Biochemist: The target is the replicative helicase inhibitor G39P N-terminal domain-containing protein, and the design is a 70-residue minibinder.

Target sequence: MKYEEFKNIAITLKAAFPALKAFENDEGIRTWYEMLKDLDYAVASAAVSAYIRESPYPPAIADIRNISRKIVVPDWSIEWQKLLKNASFEELNAPAQYAVQTLTEEYVREMLESSERVVLCMKEFERLYNNFFRLSRQDEEVLKKLGVWSNGIGFIQMQPKLLITADGRELE

Starting binder sequence: SKMEKFKIYKKEFMNNPALKELAKENGVDLDKITTPEEFEAGMDKLIRRLKKKLSHVAFVIRPWMREYKQ

A model of the two together, with the target as the first chain:
Amino acid sequence: MKYEEFKNIAITLKAAFPALKAFENDEGIRTWYEMLKDLDYAVASAAVSAYIRESPYPPAIADIRNISRKIVVPDWSIEWQKLLKNASFEELNAPAQYAVQTLTEEYVREMLESSERVVLCMKEFERLYNNFFRLSRQDEEVLKKLGVWSNGIGFIQMQPKLLITADGRELE
Amino acid sequence: SKMEKFKIYKKEFMNNPALKELAKENGVDLDKITTPEEFEAGMDKLIRRLKKKLSHVAFVIRPWMREYKQ
């Protein structure tokens, strides 16, 4: 989001939580913006509204980021249902693709054919789905250098095709 | 042809200096790769080494290599 958009969020938070001293001046507002600027404005605004309705206490930056993620990323169980219905790899979202790729498509296919093993595979899928959002600092730094890291919602919008030509043509 | 696809994919990989440097840091010197077979082996090595510490980077690169191998 742009800084001017974040200032509207800061006004809302200050109105809801007058004791939030970080927003008493532009320095505090800018500091929070640097930690939240990667979020889409509509998503972050919705996350703040949801938080205000559920908590009497001022949020941490992490509270806004966590709710924003839940707004944009479907629960792991939605993607799991796609797998149970034989969805192709390409039909999965990025966290689900990460989980399947880590387990391998062959392993997942084998486990889904077994009524005894499917629950184990489901638990492994859930764990890996959630681990997608726990990027190491090294992963994040390299992805930024590669030009594929665009914002905090970029976990969902991460392009699996890294090398698109300068004219927008795909190599595939 | 295999050779034409190799030249296109190698060129696109090398057009990103960060990718070229990343490959070299992991023992894959793209400047020394002259055949499609060397390129495929090099990329498999790169993905294998990245999976240990940079699993999300490996995730981003792997679909591109799957497309190359088709």
């Amino acid at each position: 989001m742009k800084y001017e958009e974040f200032k509207n969020i800061a006004i809302t938070l200050k109105a809801a939580f007058p004791a939030l001293k970080a927003f008493e001046n532009d320095e505090g507002i800018r500091t929070w913006y640097e930690m939240l600027k990667d979020l889409d404005y509509a998503v972050a605004s919705a996350a703040v509204s949801a938080y205000i309705r559920e908590s009497p206490y001022p949020p941490a930056i992490a509270d806004i980021r966590n709710i924003s993620r839940k707004i944009v990323v479907p629960d792991w169980s939605i993607e799991w249902q796609k797998l149970l219905k034989n969805a192709s790899f390409e039909e999965l979202n990025a966290p689900a693709q990460y989980a399947v790729q880590t387990l391998t498509e062959e392993y997942v296919r084998e486990m889904l054919e077994s009524s005894e093993r499917v629950v184990l595979c489901m638990k492994e899928f859930e764990r890996l789905y959630n681990n997608f959002f726990r990027l190491s600092r090294q992963d994040e730094e390299v992805l930024k250098k590669l030009g594929v890291w665009s914002n905090g919602i970029g976990f969902i919008q991460m392009q699996p095709k890294l090398l698109i030509t300068a004219d927008g043509r795909e190599l595939e | 042809s295999k050779m034409e696809k190799f030249k296109i994919y190698k060129k696109e990989f090398m057009n990103n200096p960060a990718l070229k440097e990343l490959a070299k840091e992991n023992g894959v010197d793209l400047d020394k790769i002259t055949t499609p077979e060397e390129f495929e082996a090099g990329m498999d090595k790169l993905i294998r080494r990245l999976k240990k510490k940079l699993s999300h980077v490996a995730f981003v690169i792997r679909p591109w290599m799957r497309e190359y191998k088709q």

Where do they meet?

Structural biologist: All structures and outcomes here are computed, not measured. The binder's helix 4 lies against target Y98, Q101, D139, V142 and L143, while its helix 2 covers target V142, K145 and L146. Each trial is compared with the baseline, the best design so far.

Biochemist: What does binder mutation E67Q do in trial 1?

Structural biologist: It ranks far lower. Binder E67, on helix 4, has no stable target contact, yet with a neutral amide there the complex cannot be modelled confidently. The contacts don't explain why.

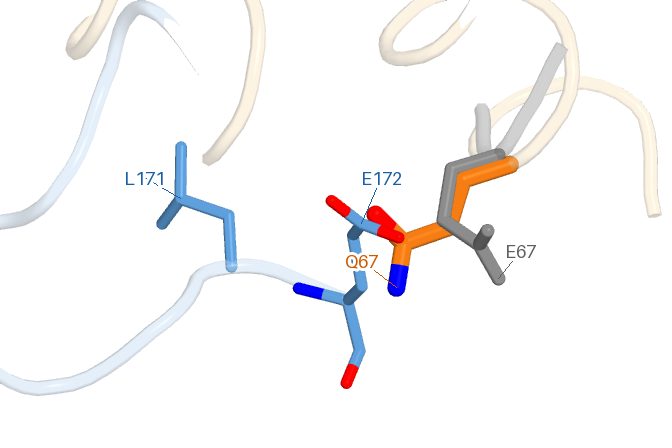
E67Q near target L171 and E172, with the old side chain gray, the new one orange and target residues blue. Dashes in these pictures mark polar contacts in a single prediction; the text follows the consensus of the predictions, so the two can differ.

Biochemist: Trial 2 combines L54K, F59Y and R62Y. What happens?

Structural biologist: The variant is predicted to bind much worse, and has no reliable placement. Originally, binder loop residue L54 rests on target Q138, D139 and V142, binder F59 nestles against target Y98 and F132, and binder R62 meets target Q101. Adding charge or a hydroxyl to packed side chains may be costly, but no mutation is isolated.

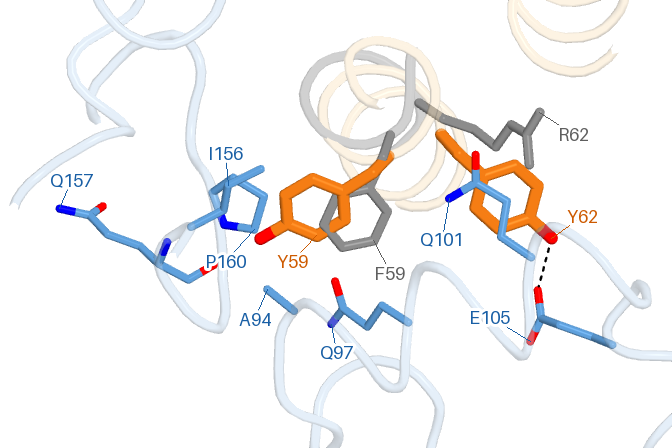
F59Y and R62Y, with target residues including A94, Q97, Q101 and E105.

Biochemist: And E12R, S55P and E67Q in trial 3?

Structural biologist: Together they outperform the start in silico and become the baseline. The binder shifts: its position 12 leaves target L171, and P55, lacking serine's hydroxyl, gives up a hydrogen bond to target Y98 and only grazes D139. Binder Q67 now hydrogen-bonds to target T104 and E106, and binder W64 to the backbone of target Q101. Since E67Q alone ranks far lower, its effect seems to depend on its companions.

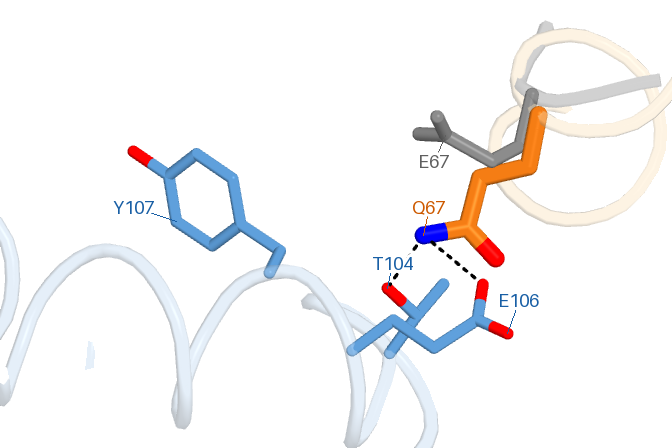
E67Q with target T104, E106 and Y107.

Biochemist: How does M14A fare in trial 4?

Structural biologist: It ranks higher and is carried forward. Neither methionine nor alanine at this helix 1 position holds a target contact, but nearby binder R12 gains a salt bridge to target E106. The smaller side chain may let the helix settle differently.

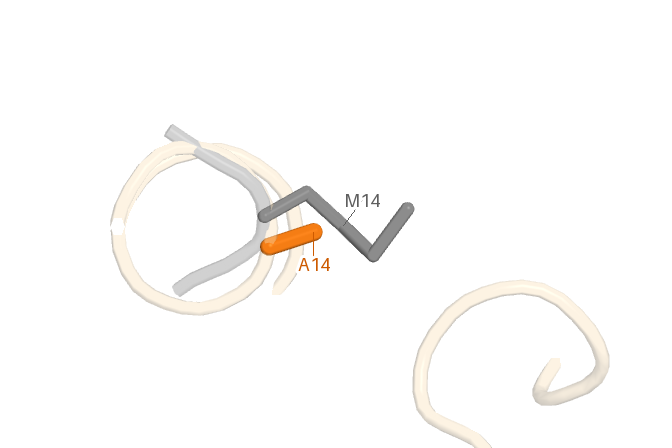
M14A, with no target residue close enough to draw.

Biochemist: What about R12L in trial 5?

Structural biologist: The modelled interaction gets much weaker. Leucine cannot pair with target E106 and lies against target L171 instead. The binder moves, and its N16 loses a hydrogen bond to the backbone of target L146. Arginine's charge plausibly helps hold the orientation.

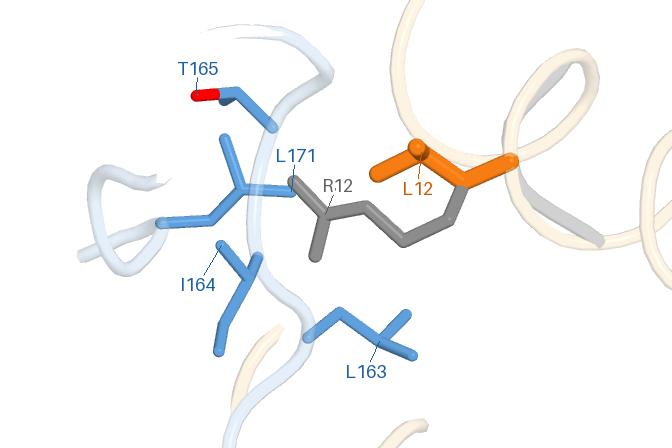
R12L with target L163, I164, T165 and L171.

Biochemist: Trial 6 brings L22F, V57M and F59L. How does it compare?

Structural biologist: It comes out far behind in the prediction, without a convincing arrangement. In the baseline, binder L22 touches target V142 and L146, binder V57 fits against target D139, V142 and L143, and binder F59 against target T102 and L128. All the replacements are hydrophobic, suggesting that shape matters too.

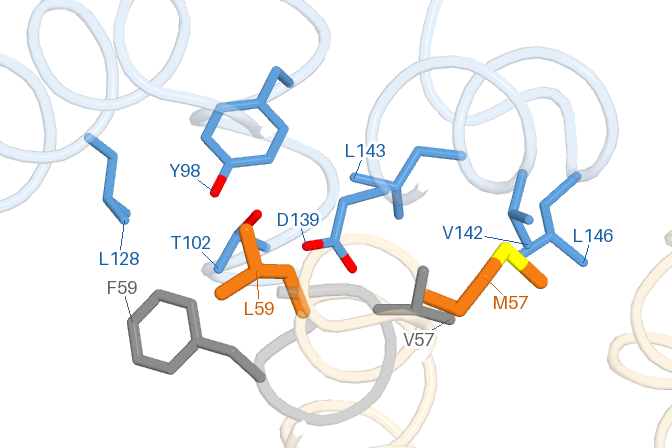
V57M and F59L, with target residues including T102, L128, D139 and V142.

Biochemist: What comes of V60I in trial 7?

Structural biologist: It underperforms by a wide margin in silico. Binder V60 sits against target Y98, T102 and L143. Isoleucine keeps those neighbours and reaches target Q101 and V148, but binder R12 loses its salt bridge. The extra bulk may nudge helix 4 out of its best fit, despite the added contacts.

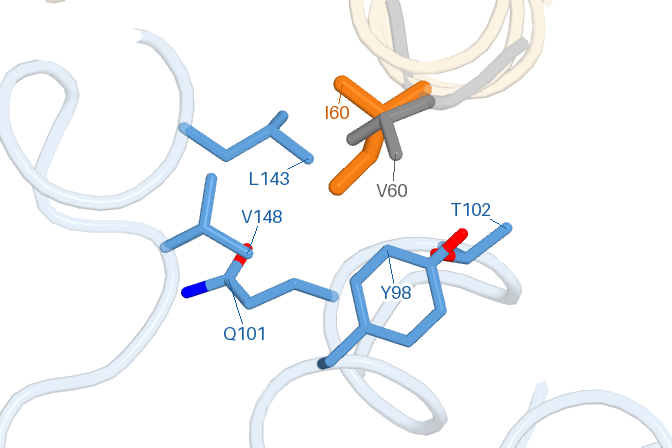
V60I with target Y98, Q101, T102, L143 and V148.

Biochemist: And the charge reversal K24E, trial 8?

Structural biologist: That ranks much lower. Neither side chain on helix 2 engages the target, yet the binder shifts, separating its L22 from target L146 and its W64 from target V148. The effect looks indirect, and local contacts don't account for it.

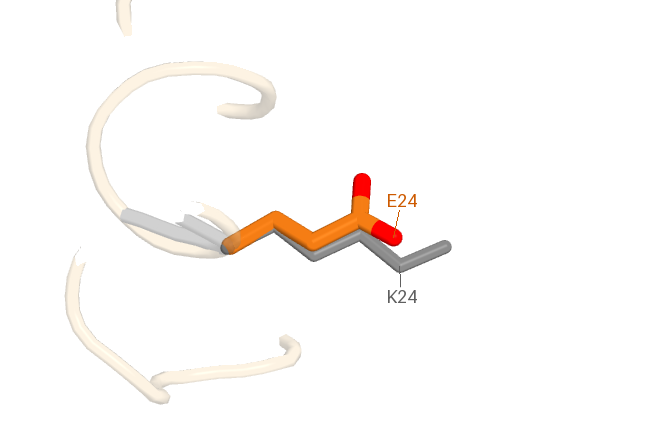
K24E, with no target residue within drawing range.

Biochemist: Trial 9 has L19W, V60D and P63T. What is predicted?

Structural biologist: Much worse binding is predicted, with no dependable pose. Binder L19 had covered target L146, and binder P63 target T102. Aspartate at binder position 60 would bury a charge beside target Y98 and L143, a likely penalty, though the bulky tryptophan or the threonine could contribute.

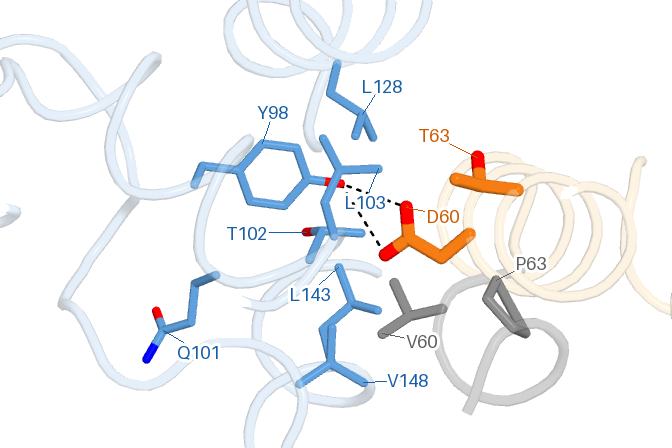
V60D and P63T, with target residues including Y98, T102 and L143.

Biochemist: What does L19I do by itself in trial 10?

Structural biologist: It falls far behind in the prediction. Binder L19 leans on target L146, whereas the isoleucine variant cannot be placed with confidence. The side chains are the same size, so branching nearer the backbone may disturb helix 2 or its packing.

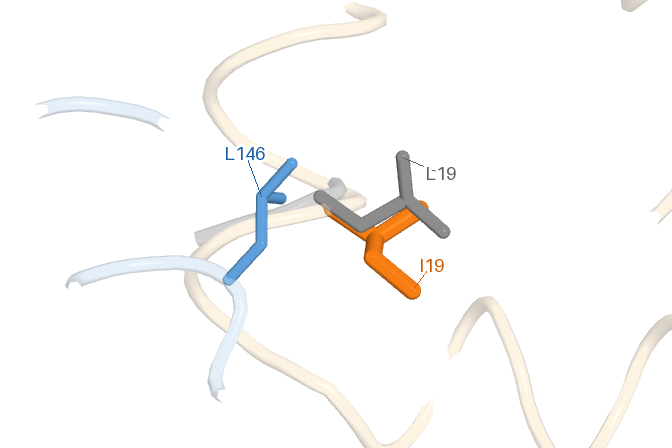
L19I with target L146.

Biochemist: Trial 11, Q67E, restores the starting residue. With what result?

Structural biologist: The modelled interaction weakens sharply. Binder Q67 hydrogen-bonds to target T104 and touches E106; glutamate keeps neither contact, and the binder shifts, losing its R12 salt bridge. Repulsion from target E106 is a reasonable explanation. In this background, glutamine itself matters.

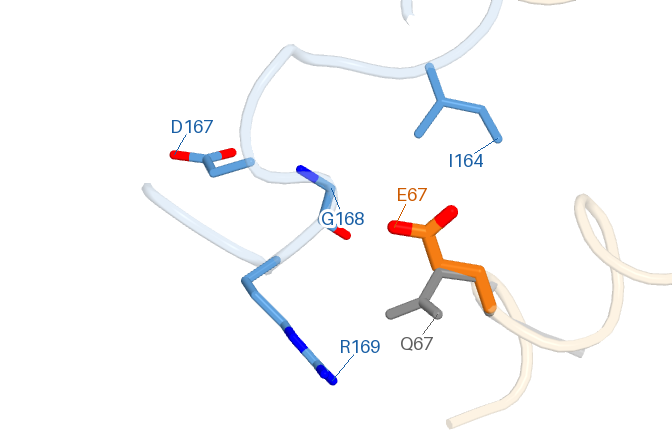
Q67E with target I164, D167, G168 and R169.

Biochemist: How about N16D, A18L and V60I in trial 12?

Structural biologist: They rank far lower, and the placement becomes uncertain. Binder N16, in a loop, bonds to the backbone of target L146, and binder A18 fits against target K145 and L146. Aspartate lacks the amide's hydrogen-bond donor and leucine may crowd the surface, but V60I already carries a large penalty alone.

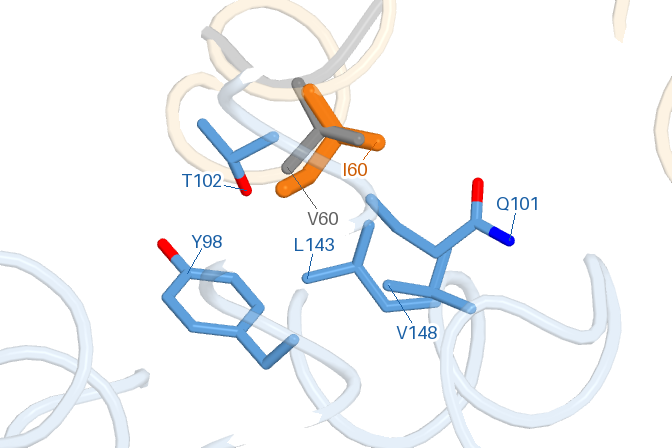
V60I among target Y98, Q101, T102, L143 and V148.

Biochemist: And A18L, L19F and H56N in trial 13?

Structural biologist: This set underperforms heavily in silico, with no trustworthy complex. Binder H56 had rested on target L135 and D139, which asparagine may cover less well. Larger residues at binder positions 18 and 19 could also crowd target L146; the causes can't be separated.

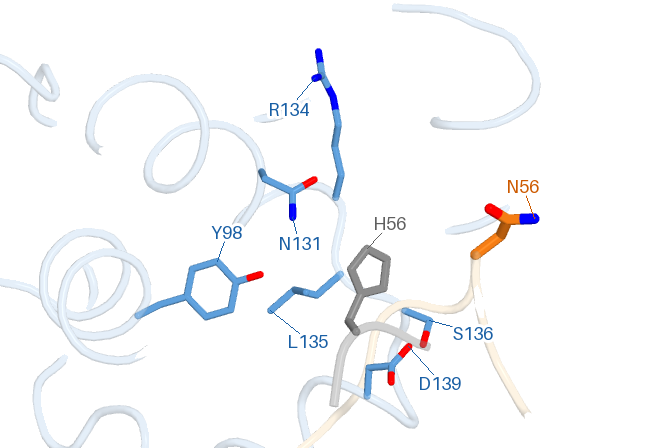
H56N, with target residues including R134, L135 and D139.

Biochemist: Trial 14 combines Y9F, F59L and Q67T. Where does it land?

Structural biologist: Far behind the baseline in the prediction. Binder position 9 loses a glancing contact with target E106, position 59 trades target T102 and L128 for N131, and position 67 loses its partners. The binder shifts and its R12 salt bridge disappears. The shorter side chains may lack the necessary reach.

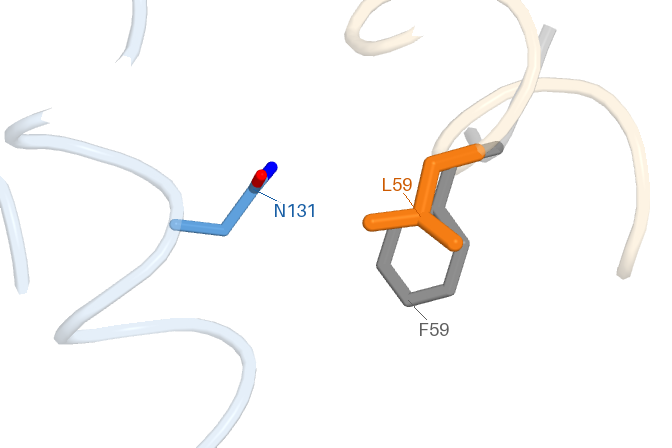
F59L with target N131.

Biochemist: What happens with P63K in trial 15?

Structural biologist: It is predicted to bind better and becomes the baseline. Lysine keeps proline's contact with target T102, although it approaches the like-charged target R127. Binder Q67 gains packing against target Y107 while losing its hydrogen bond to T104. Removing a proline may favor a more regular helix 4, outweighing the repulsion.

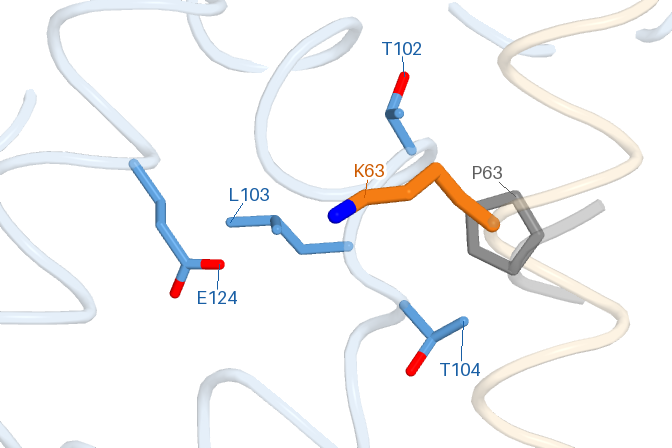
P63K with target T102, L103, T104 and E124.

Biochemist: And L22D, V57A and F59W in trial 16?

Structural biologist: They rank much lower, leaving no well-defined pose. Binder L22 had only brushed target V142 and L146, but aspartate would bring charge to that nonpolar patch. Alanine would cover less of target V142 and L143 than binder V57, and tryptophan may not fit where binder F59 meets target L128. Any of these could be responsible.

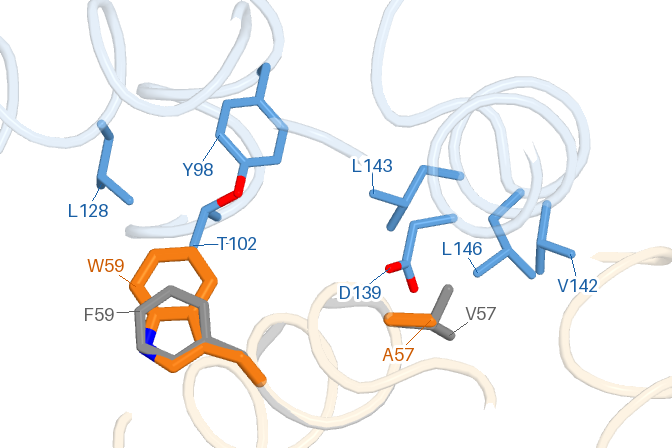
F59W and V57A, with target residues including L128, D139, V142 and L143.

Biochemist: Which design is best overall?

Structural biologist: The one from trial 15, carrying E12R, M14A, S55P, P63K and E67Q. It ranks far higher than the start, and its interface is predicted with confidence.

Final binder sequence: SKMEKFKIYKKRFANNPALKELAKENGVDLDKITTPEEFEAGMDKLIRRLKKKLPHVAFVIRKWMRQYKQ

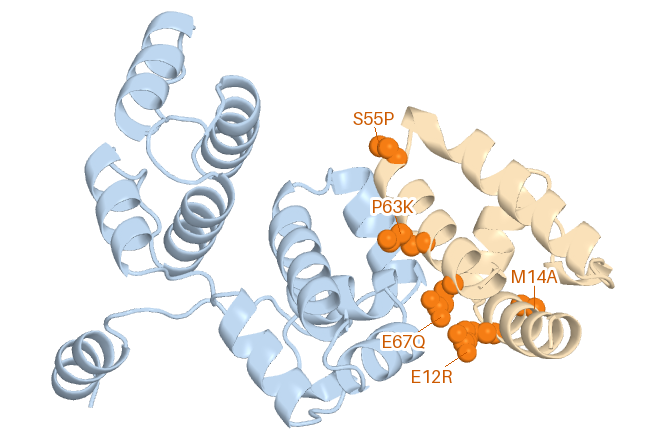
The final complex, with the target pale blue, the binder pale orange and side chains that differ from the start as orange spheres.

Biochemist: So what does this target want from a binder?

Structural biologist: The predictions favor closely fitted, mostly hydrophobic packing. Binder L54, H56 and V57 surround target D139, which hydrogen-bonds to the binder backbone. Binder F59 supplies an aromatic ring for target L128, V60 a compact side chain for target Y98, T102 and L143, and W64 a large ring for target V148. Small A18 and leucine at 19 cover target L146.

Around that core, they favor polar partners: binder N16 for the backbone of target L146, positive R12 for target E106, and neutral Q67 beside target T104 and Y107. They also prefer alanine to methionine at binder position 14, and lysine to proline at 63.

They disfavor isoleucine at binder positions 19 and 60, leucine at 12, glutamate at 24, and glutamate at 67 once it faces target E106. Changing several packed residues together consistently ranks far lower, so the predictions favor preserving the core's shape while adjusting its surroundings.